# Tuning a minibinder against a Shewanella transcriptional regulator

Target, a Shewanella transcriptional regulator (possibly a single domain of it): MKSAHVESHTVVDMHRLDIVCSLHKKGLTIKSLSLEAGLAAGTLSKALDRPWTKGERIIAEALEMKPQDIWPTRYENTRYEIRAISMHS

Starting minibinder, 92 residues: SALERARRAVLEVLRRLFPELFRRARALRVEGYVASPGRYRFRVVIDDEDGLENDMEVEAREDSDGDYRIIFSKRMVEAYGARPEDLRRVER

Modelled complex:
Amino acid sequence: MKSAHVESHTVVDMHRLDIVCSLHKKGLTIKSLSLEAGLAAGTLSKALDRPWTKGERIIAEALEMKPQDIWPTRYENTRYEIRAISMHS
Amino acid sequence: SALERARRAVLEVLRRLFPELFRRARALRVEGYVASPGRYRFRVVIDDEDGLENDMEVEAREDSDGDYRIIFSKRMVEAYGARPEDLRRVER
């Protein structure tokens, strides 16, 4: 079945298990990569949980990908605003 | 200065939206420049208790009433756990 006519704007991050598997295929683990980067063992797993620029770059470089290719939802241009009342000088 | 007033407005918002960040951060700096009249861009540099360094861009724009709109990325909201309930989406 072709889905070529479905216009999709859905952006999906790589699943954490797929990221780990891709590292394993290159002979790396989250722990070994963390240690090679001078971090405590397993620290890079925090990048799998939430945005962290340095950790994302380390993982992406190891996979020979860009961080936005791994976690596209984390790099959307969505912005938010909130009002701050002017402070009198 | 206008830049310093904008910086204080950014800090006020950060304290309001991310109170646990201020409690747990080892260091937090807000440094910026005037991008254009009434528009200020800041780099918020955060070093938390786990030693994870991160930085985020925040913009302050003066409105016609002299208040500020503080604009930040979805990425900052997700990284530090602020709830978007009081936030308005800027671009769609």

The site had two parts. The target's strand from R79 to R83 lay between the binder's fourth strand and its C-terminal loop, pairing with both through backbone hydrogen bonds. Nearby, a mostly helical patch containing target K46, P51, W52, T53, E56 and Y75 met the binder's third strand and third helix.

Every structure and effect on binding here was computed, and none was measured. Each design was built on the best one so far, called the working design, and compared with it.

## 1. E12A

E12A was predicted to be neutral for binding. Binder E12, in the first helix, had only grazed target A84 and I85, and alanine made no lasting contact, so there was probably little to lose. The starting sequence remained the working design.

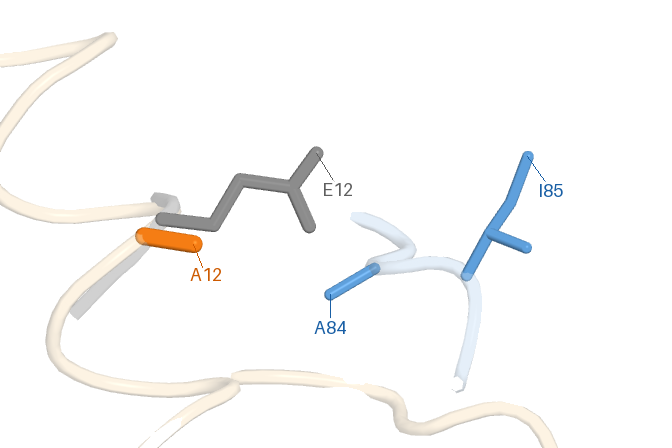
Binder substitution E12A near target A84 and I85, with the old side chain in gray, the new one in orange and target residues in blue. Dashes in these pictures mark polar contacts in a single prediction; the description keeps to bonds found in a majority of the models.

## 2. V90E

The next substitution was V90E, and predicted binding did not change. In the C-terminal loop, valine had rested against target R79, Y80 and E81. Glutamate kept the packing and backbone bond with R79 and added a salt bridge to it, while binder E91 gained a backbone hydrogen bond to E81. These gains may have offset the lost packing on Y80 and E81. V90 stayed.

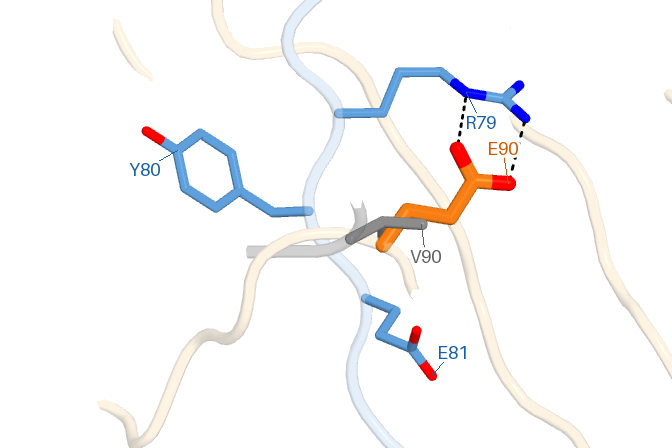
V90E beside target R79, Y80 and E81.

## 3. R69N

R69N was probably a neutral change, going by the prediction. Asparagine on the fourth strand gave up arginine's salt bridge to target E81 and merely brushed E81, I82 and R83. That ion pair apparently contributed little, and the working design was unchanged.

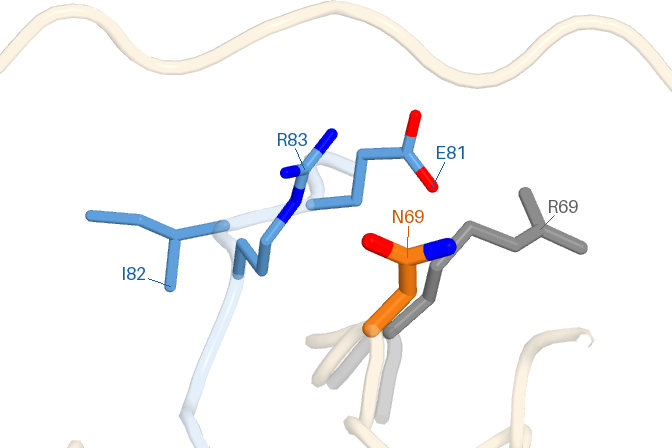
R69N next to target E81, I82 and R83.

## 4. R5S, V77A and L87H

Carrying R5S, V77A and L87H, the binder was expected to bind like the working design. Serine lost only faint contacts with the target's tail. Binder A77 still packed on target Y80, as valine had, and H87 kept leucine's contact with Y80 but lost I82. The set was tolerated but not adopted.

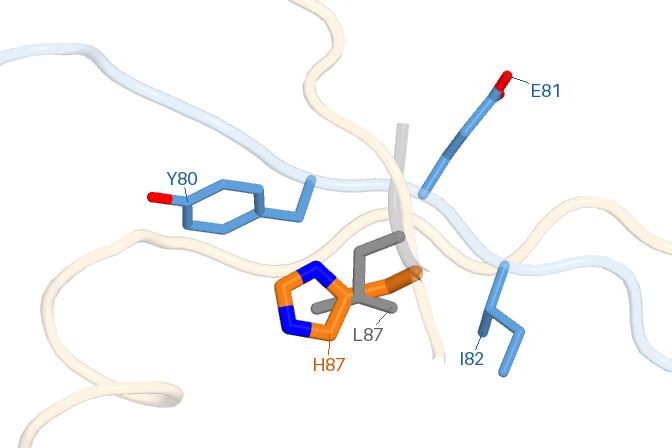
L87H near target Y80, E81 and I82.

## 5. F72L

The F72L variant's modelled hold on the target was neither firmer nor looser. Leucine preserved the fourth strand's backbone bond to target Y80 but lost the ring's packing on Y80 and I82, while binder V13 picked up target A84. The aromatic ring seemed dispensable, though leucine was not carried forward.

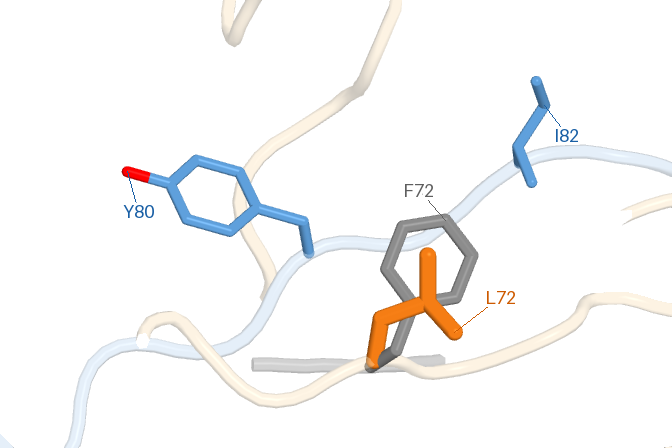
F72L facing target Y80 and I82.

## 6. D67Q, I70L and A79E

Together, D67Q, I70L and A79E were predicted to be detrimental to binding. Binder Q67 lost aspartate's salt bridge to target R83 and hydrogen bond to S86. L70 kept its backbone pairing with target I82 but no longer packed on A84. Binder E79 added contacts with target W52 and T53, including hydrogen bonds to T53. Losses along the strand may have outweighed that gain, but no substitution was isolated, and none was kept.

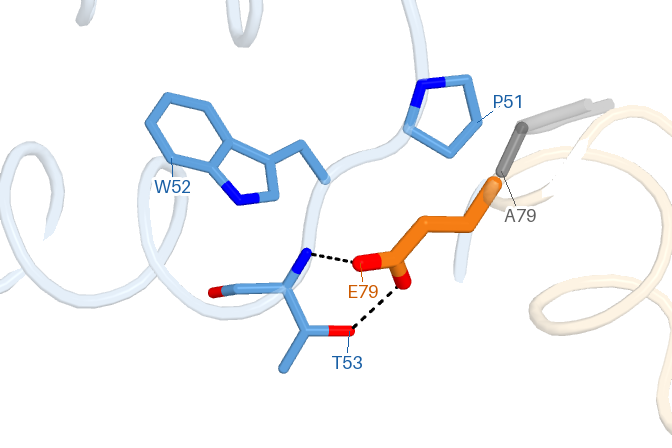
A79E against target P51, W52 and T53.

## 7. F72V

The binder received F72V, and predicted binding improved. Valine kept the backbone bond to target Y80 and the packing on I82, giving up side-chain contact with Y80. Binder R16 also lost its hydrogen bond to target R83.

The contacts do not explain the gain. Valine is branched at its beta carbon and favors strands, so it may have steadied the pairing in a way leucine did not. F72V entered the working design.

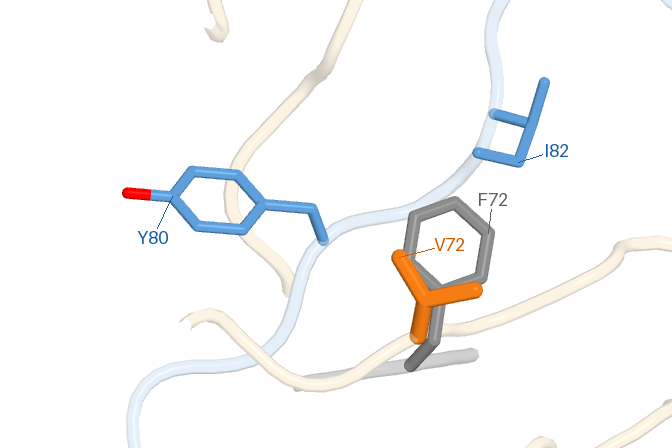
F72V facing target Y80 and I82.

## 8. L52Q, L87Q and R89A

L52Q with L87Q and R89A probably made a worse binder, according to the prediction. Binder L52 had no stable contact in the working design, and glutamine reached target W52. However, Q87 lost target Y80 and I82, A89 lost T78 and Y80, and the backbone bonds from binder R88 and V90 to the target strand disappeared. Release of the C-terminal loop was the likely cost, and the set was dropped.

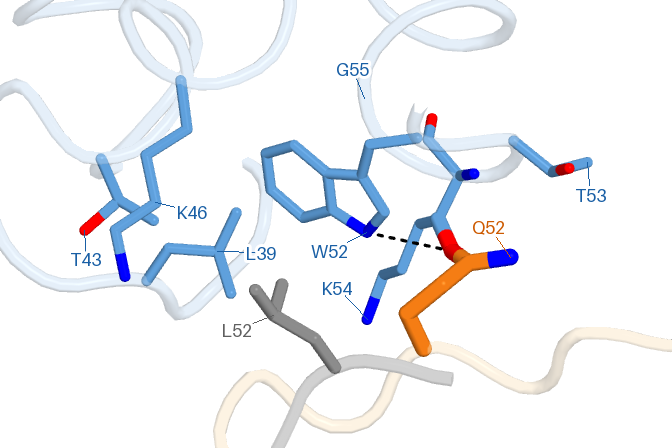
L52Q near target K46, W52 and K54.

## 9. L87K, R88E and R89L

With L87K, R88E and R89L, the binder was expected to bind worse than the working design. Binder K87 left target Y80 and I82, though L89 still packed on Y80. Binder R88 had formed a backbone bond and a salt bridge with target E81, which the like-charged glutamate scarcely touched. The loop again seemed to have loosened, although the blame could not be divided. None was retained.

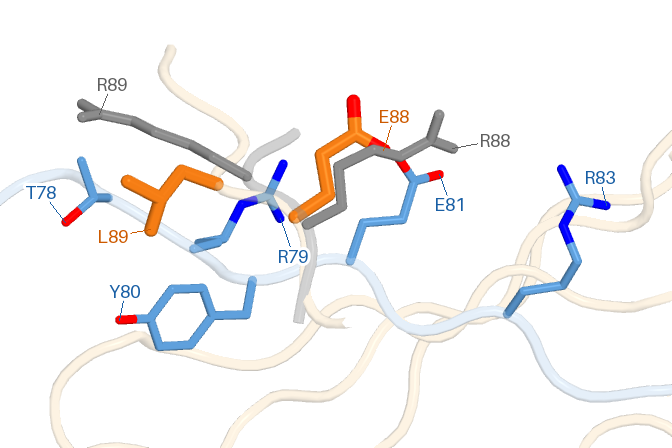
R88E and R89L along target T78, R79, Y80, E81 and R83.

## 10. R69W

Judged against the working design, R69W left the modelled grip about the same. Tryptophan traded the salt bridge to target E81 for broad packing across E81, I82 and R83. Binder E12 and R16 gained hydrogen bonds to the target backbone, while V72 lost target I82. As with asparagine, the position seemed permissive, and R69 stayed for this round.

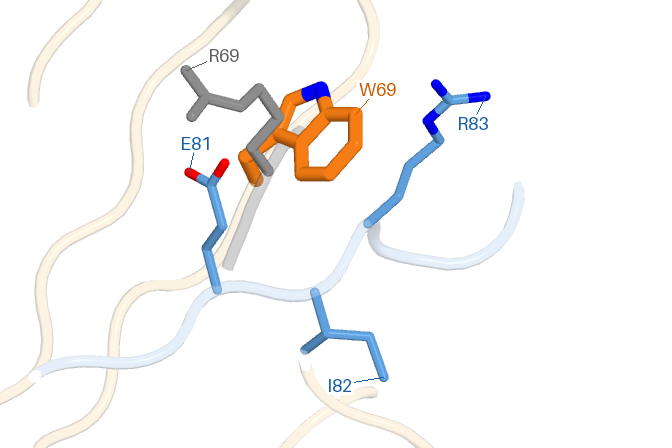
R69W across target E81, I82 and R83.

## 11. A27G, L52E and R69W

The combination of A27G, L52E and R69W was predicted to be beneficial for binding. Binder position 27 made no steady contact before or after, and W69 again covered target E81 to R83. Unlike leucine, binder E52 packed on target W52 and formed a salt bridge with K54. Nearby, binder D48 paired with target K46, and the backbone of binder E53 bonded to W52.

Because R69W alone had been neutral, a better charge match at the lysine-bearing patch is a plausible explanation, but L52E was never tested alone. All three substitutions joined F72V in the working design.

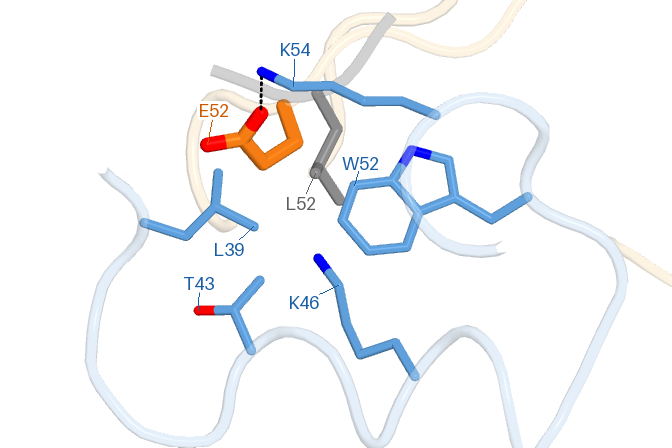
L52E near target K46, W52 and K54.

## 12. E52F

E52F came next, and predicted binding declined. Phenylalanine lost both target W52 and the K54 salt bridge, only skimming L39 and T43. Neighboring polar contacts from binder D48, E53 and N54 went too. This suggested that the patch preferred glutamate's charge to hydrophobic bulk, and E52 was kept.

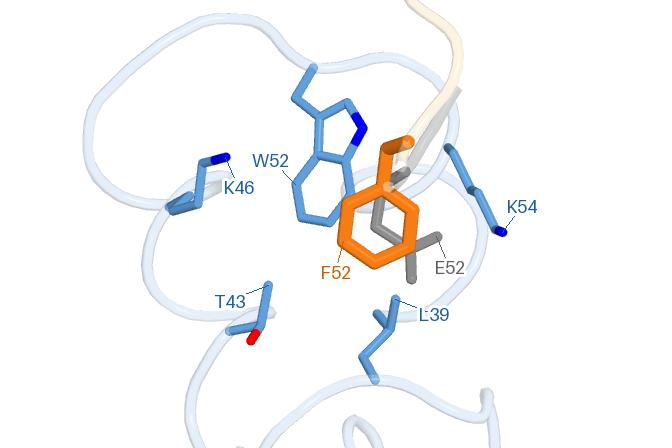
E52F near target L39, T43, W52 and K54.

## 13. E20D, V72L and R89P

E20D, V72L and R89P together probably gave a worse binder, by the prediction. Binder position 20 stayed clear of the target, and L72 kept the backbone bond to target Y80. Binder P89 lost most of arginine's packing on Y80, and binder E85 lost target I82. Proline may have constrained the loop, but leucine had also fared less well than valine at position 72, so either could have contributed. The set was discarded.

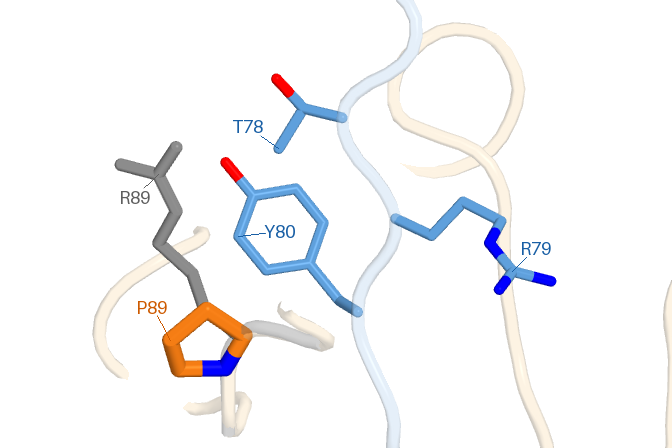
R89P beside target T78, R79 and Y80.

## 14. L87K

Carrying L87K alone, the binder was expected to bind far worse than the working design. Lysine still packed on target Y80 and I82, so local contacts do not explain the drop. Farther away, binder D48, D50 and E52 lost their salt bridges to target K46 and K54. Since histidine had been tolerated in design 4, a full positive charge against this hydrophobic pair may have unsettled the pose. L87 stayed.

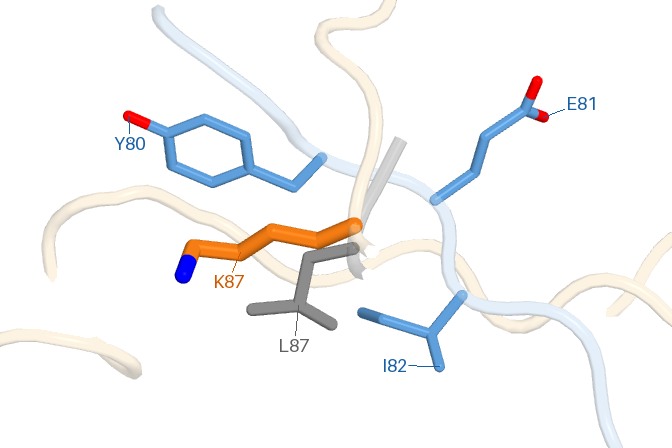
L87K near target Y80, E81 and I82.

## 15. E85D

With E85D, the modelled hold was neither tighter nor looser. Binder E85 had packed on target I82 from the loop, and the shorter aspartate hardly reached it. That contact appeared to be minor, and the working design stood.

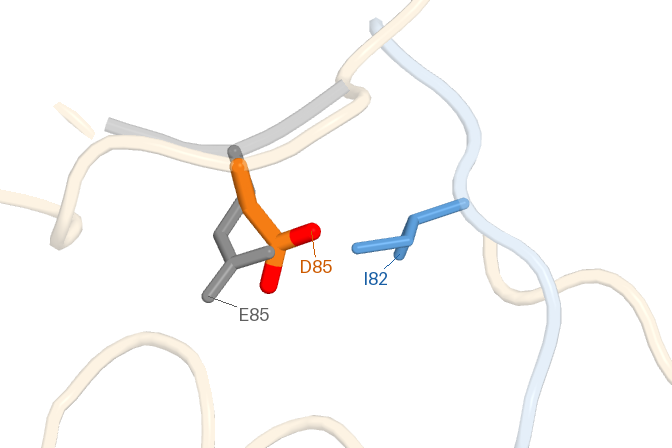
E85D beside target I82.

## 16. E12D, E52D and R75L

E12D, E52D and R75L were predicted, as a set, to be severely detrimental to binding. No reliable pose emerged, so the new contacts could not be read. Previously, binder E12 had engaged target I85, and binder E52 had engaged W52 and K54. Binder R75, in the third helix, had packed on target P51 and Y75, hydrogen-bonded to T53 and the R74 backbone, and formed a salt bridge with E56. This design could not show which change mattered, and all were dropped.

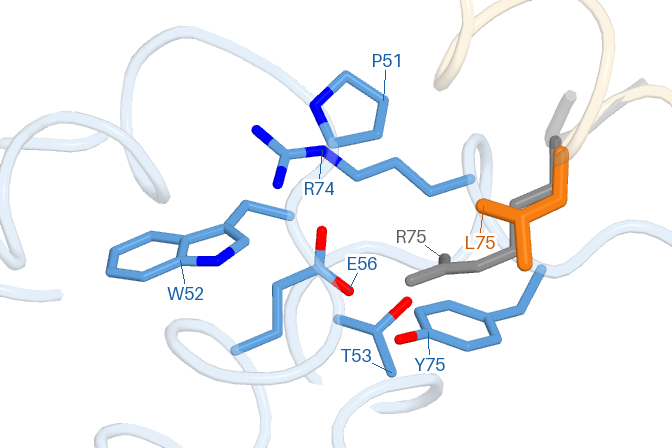
R75L with target P51, T53, E56, R74 and Y75.

## 17. R75K

The substitution R75K brought a large decline in predicted binding. Lysine kept target P51, the T53 hydrogen bond and the E56 salt bridge. It bonded to target Y75 instead of packing on it and lost the R74 backbone bond, while binder residues 52 to 54 lost contacts with target P51 and W52. Charge alone was apparently not enough. Arginine's flat guanidinium group can stack and donate hydrogen bonds in several directions, which may be what this pocket needed. R75 was retained.

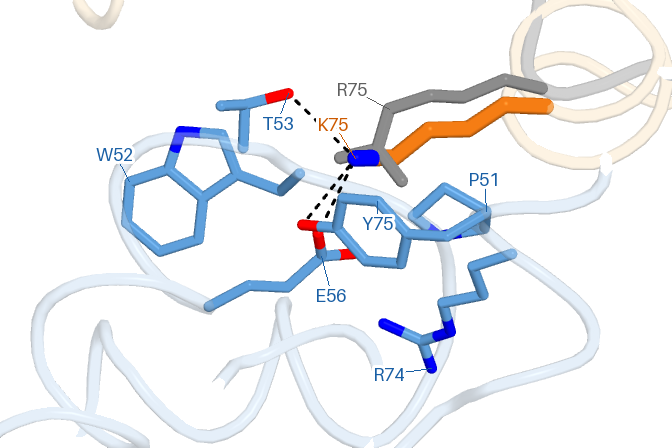
R75K among target P51, T53, E56, R74 and Y75.

## 18. D48W

D48W was predicted to make a worse binder. On the second strand, tryptophan gave up the salt bridge to target K46 and only brushed R50. Binder E52 also lost target K54. As at position 52, an aromatic ring seemed a poor replacement for an acid facing lysine, so D48 stayed.

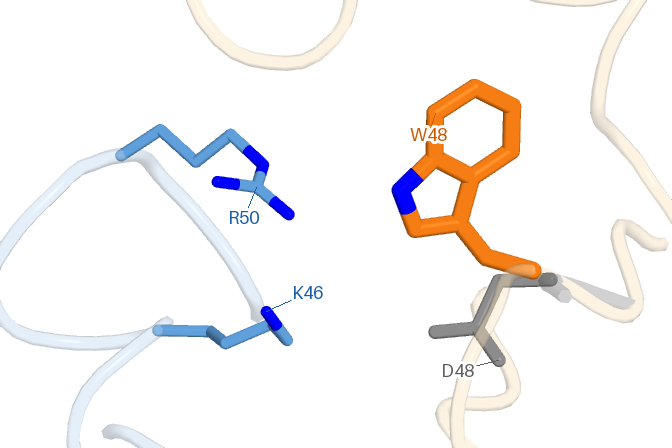
D48W near target K46 and R50.

## 19. R75L

With R75L alone, the binder was expected to bind far worse than the working design. Leucine made no lasting target contact, and binder D50, E52 and E53 lost their links to target K46 and W52. Leucine offers neither charge nor side-chain hydrogen bonds, and its loss of the pocket could by itself account for design 16. It was not adopted.

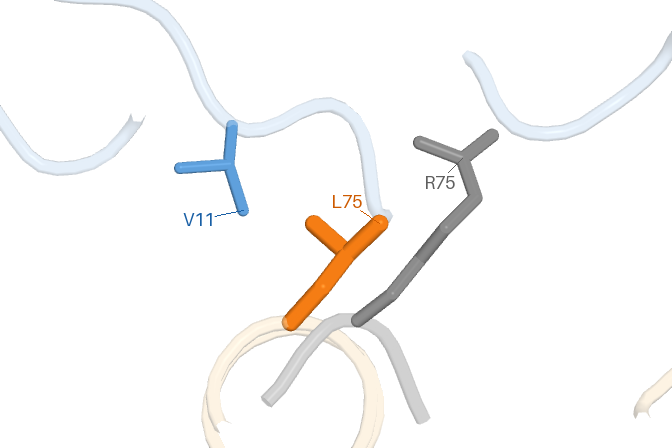
R75L near target V11, with the old binder laid onto the new pose.

## The final design

The best binder was design 11, carrying A27G, L52E, R69W and F72V. Its interface was modelled with confidence, and it was predicted to bind far better than the start.

Final sequence: SALERARRAVLEVLRRLFPELFRRARGLRVEGYVASPGRYRFRVVIDDEDGEENDMEVEAREDSDGDYWIIVSKRMVEAYGARPEDLRRVER

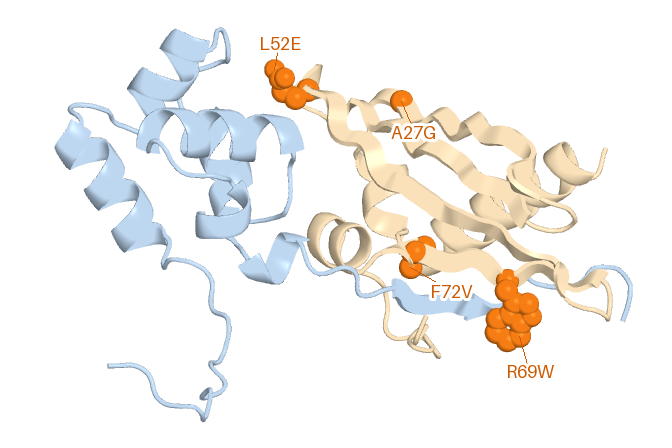
The whole final complex, with the target in pale blue, the binder in pale orange and side chains that differ from the start as orange spheres.

## What this target wants from a binder

The predictions favored arginine at binder position 75, set among target P51, T53, E56, R74 and Y75. Even lysine was costly there. They also favored acids facing target K46 and K54, supplied by binder D48, D50 and E52, and disfavored aromatic replacements at 48 and 52.

Along target R79 to A84, the predictions favored backbone pairing from both sides, through binder residues 68, 70 and 72 and through 88 and 90. Valine suited position 72 better than phenylalanine or leucine, and leucine suited 87, against target Y80 and I82. Binder positions 12, 69, 85 and 90 tolerated the single substitutions tried. The predictions argued against lysine at 87 and, less directly, against combined changes that loosened the C-terminal loop or stripped the contacts of binder D67 and I70.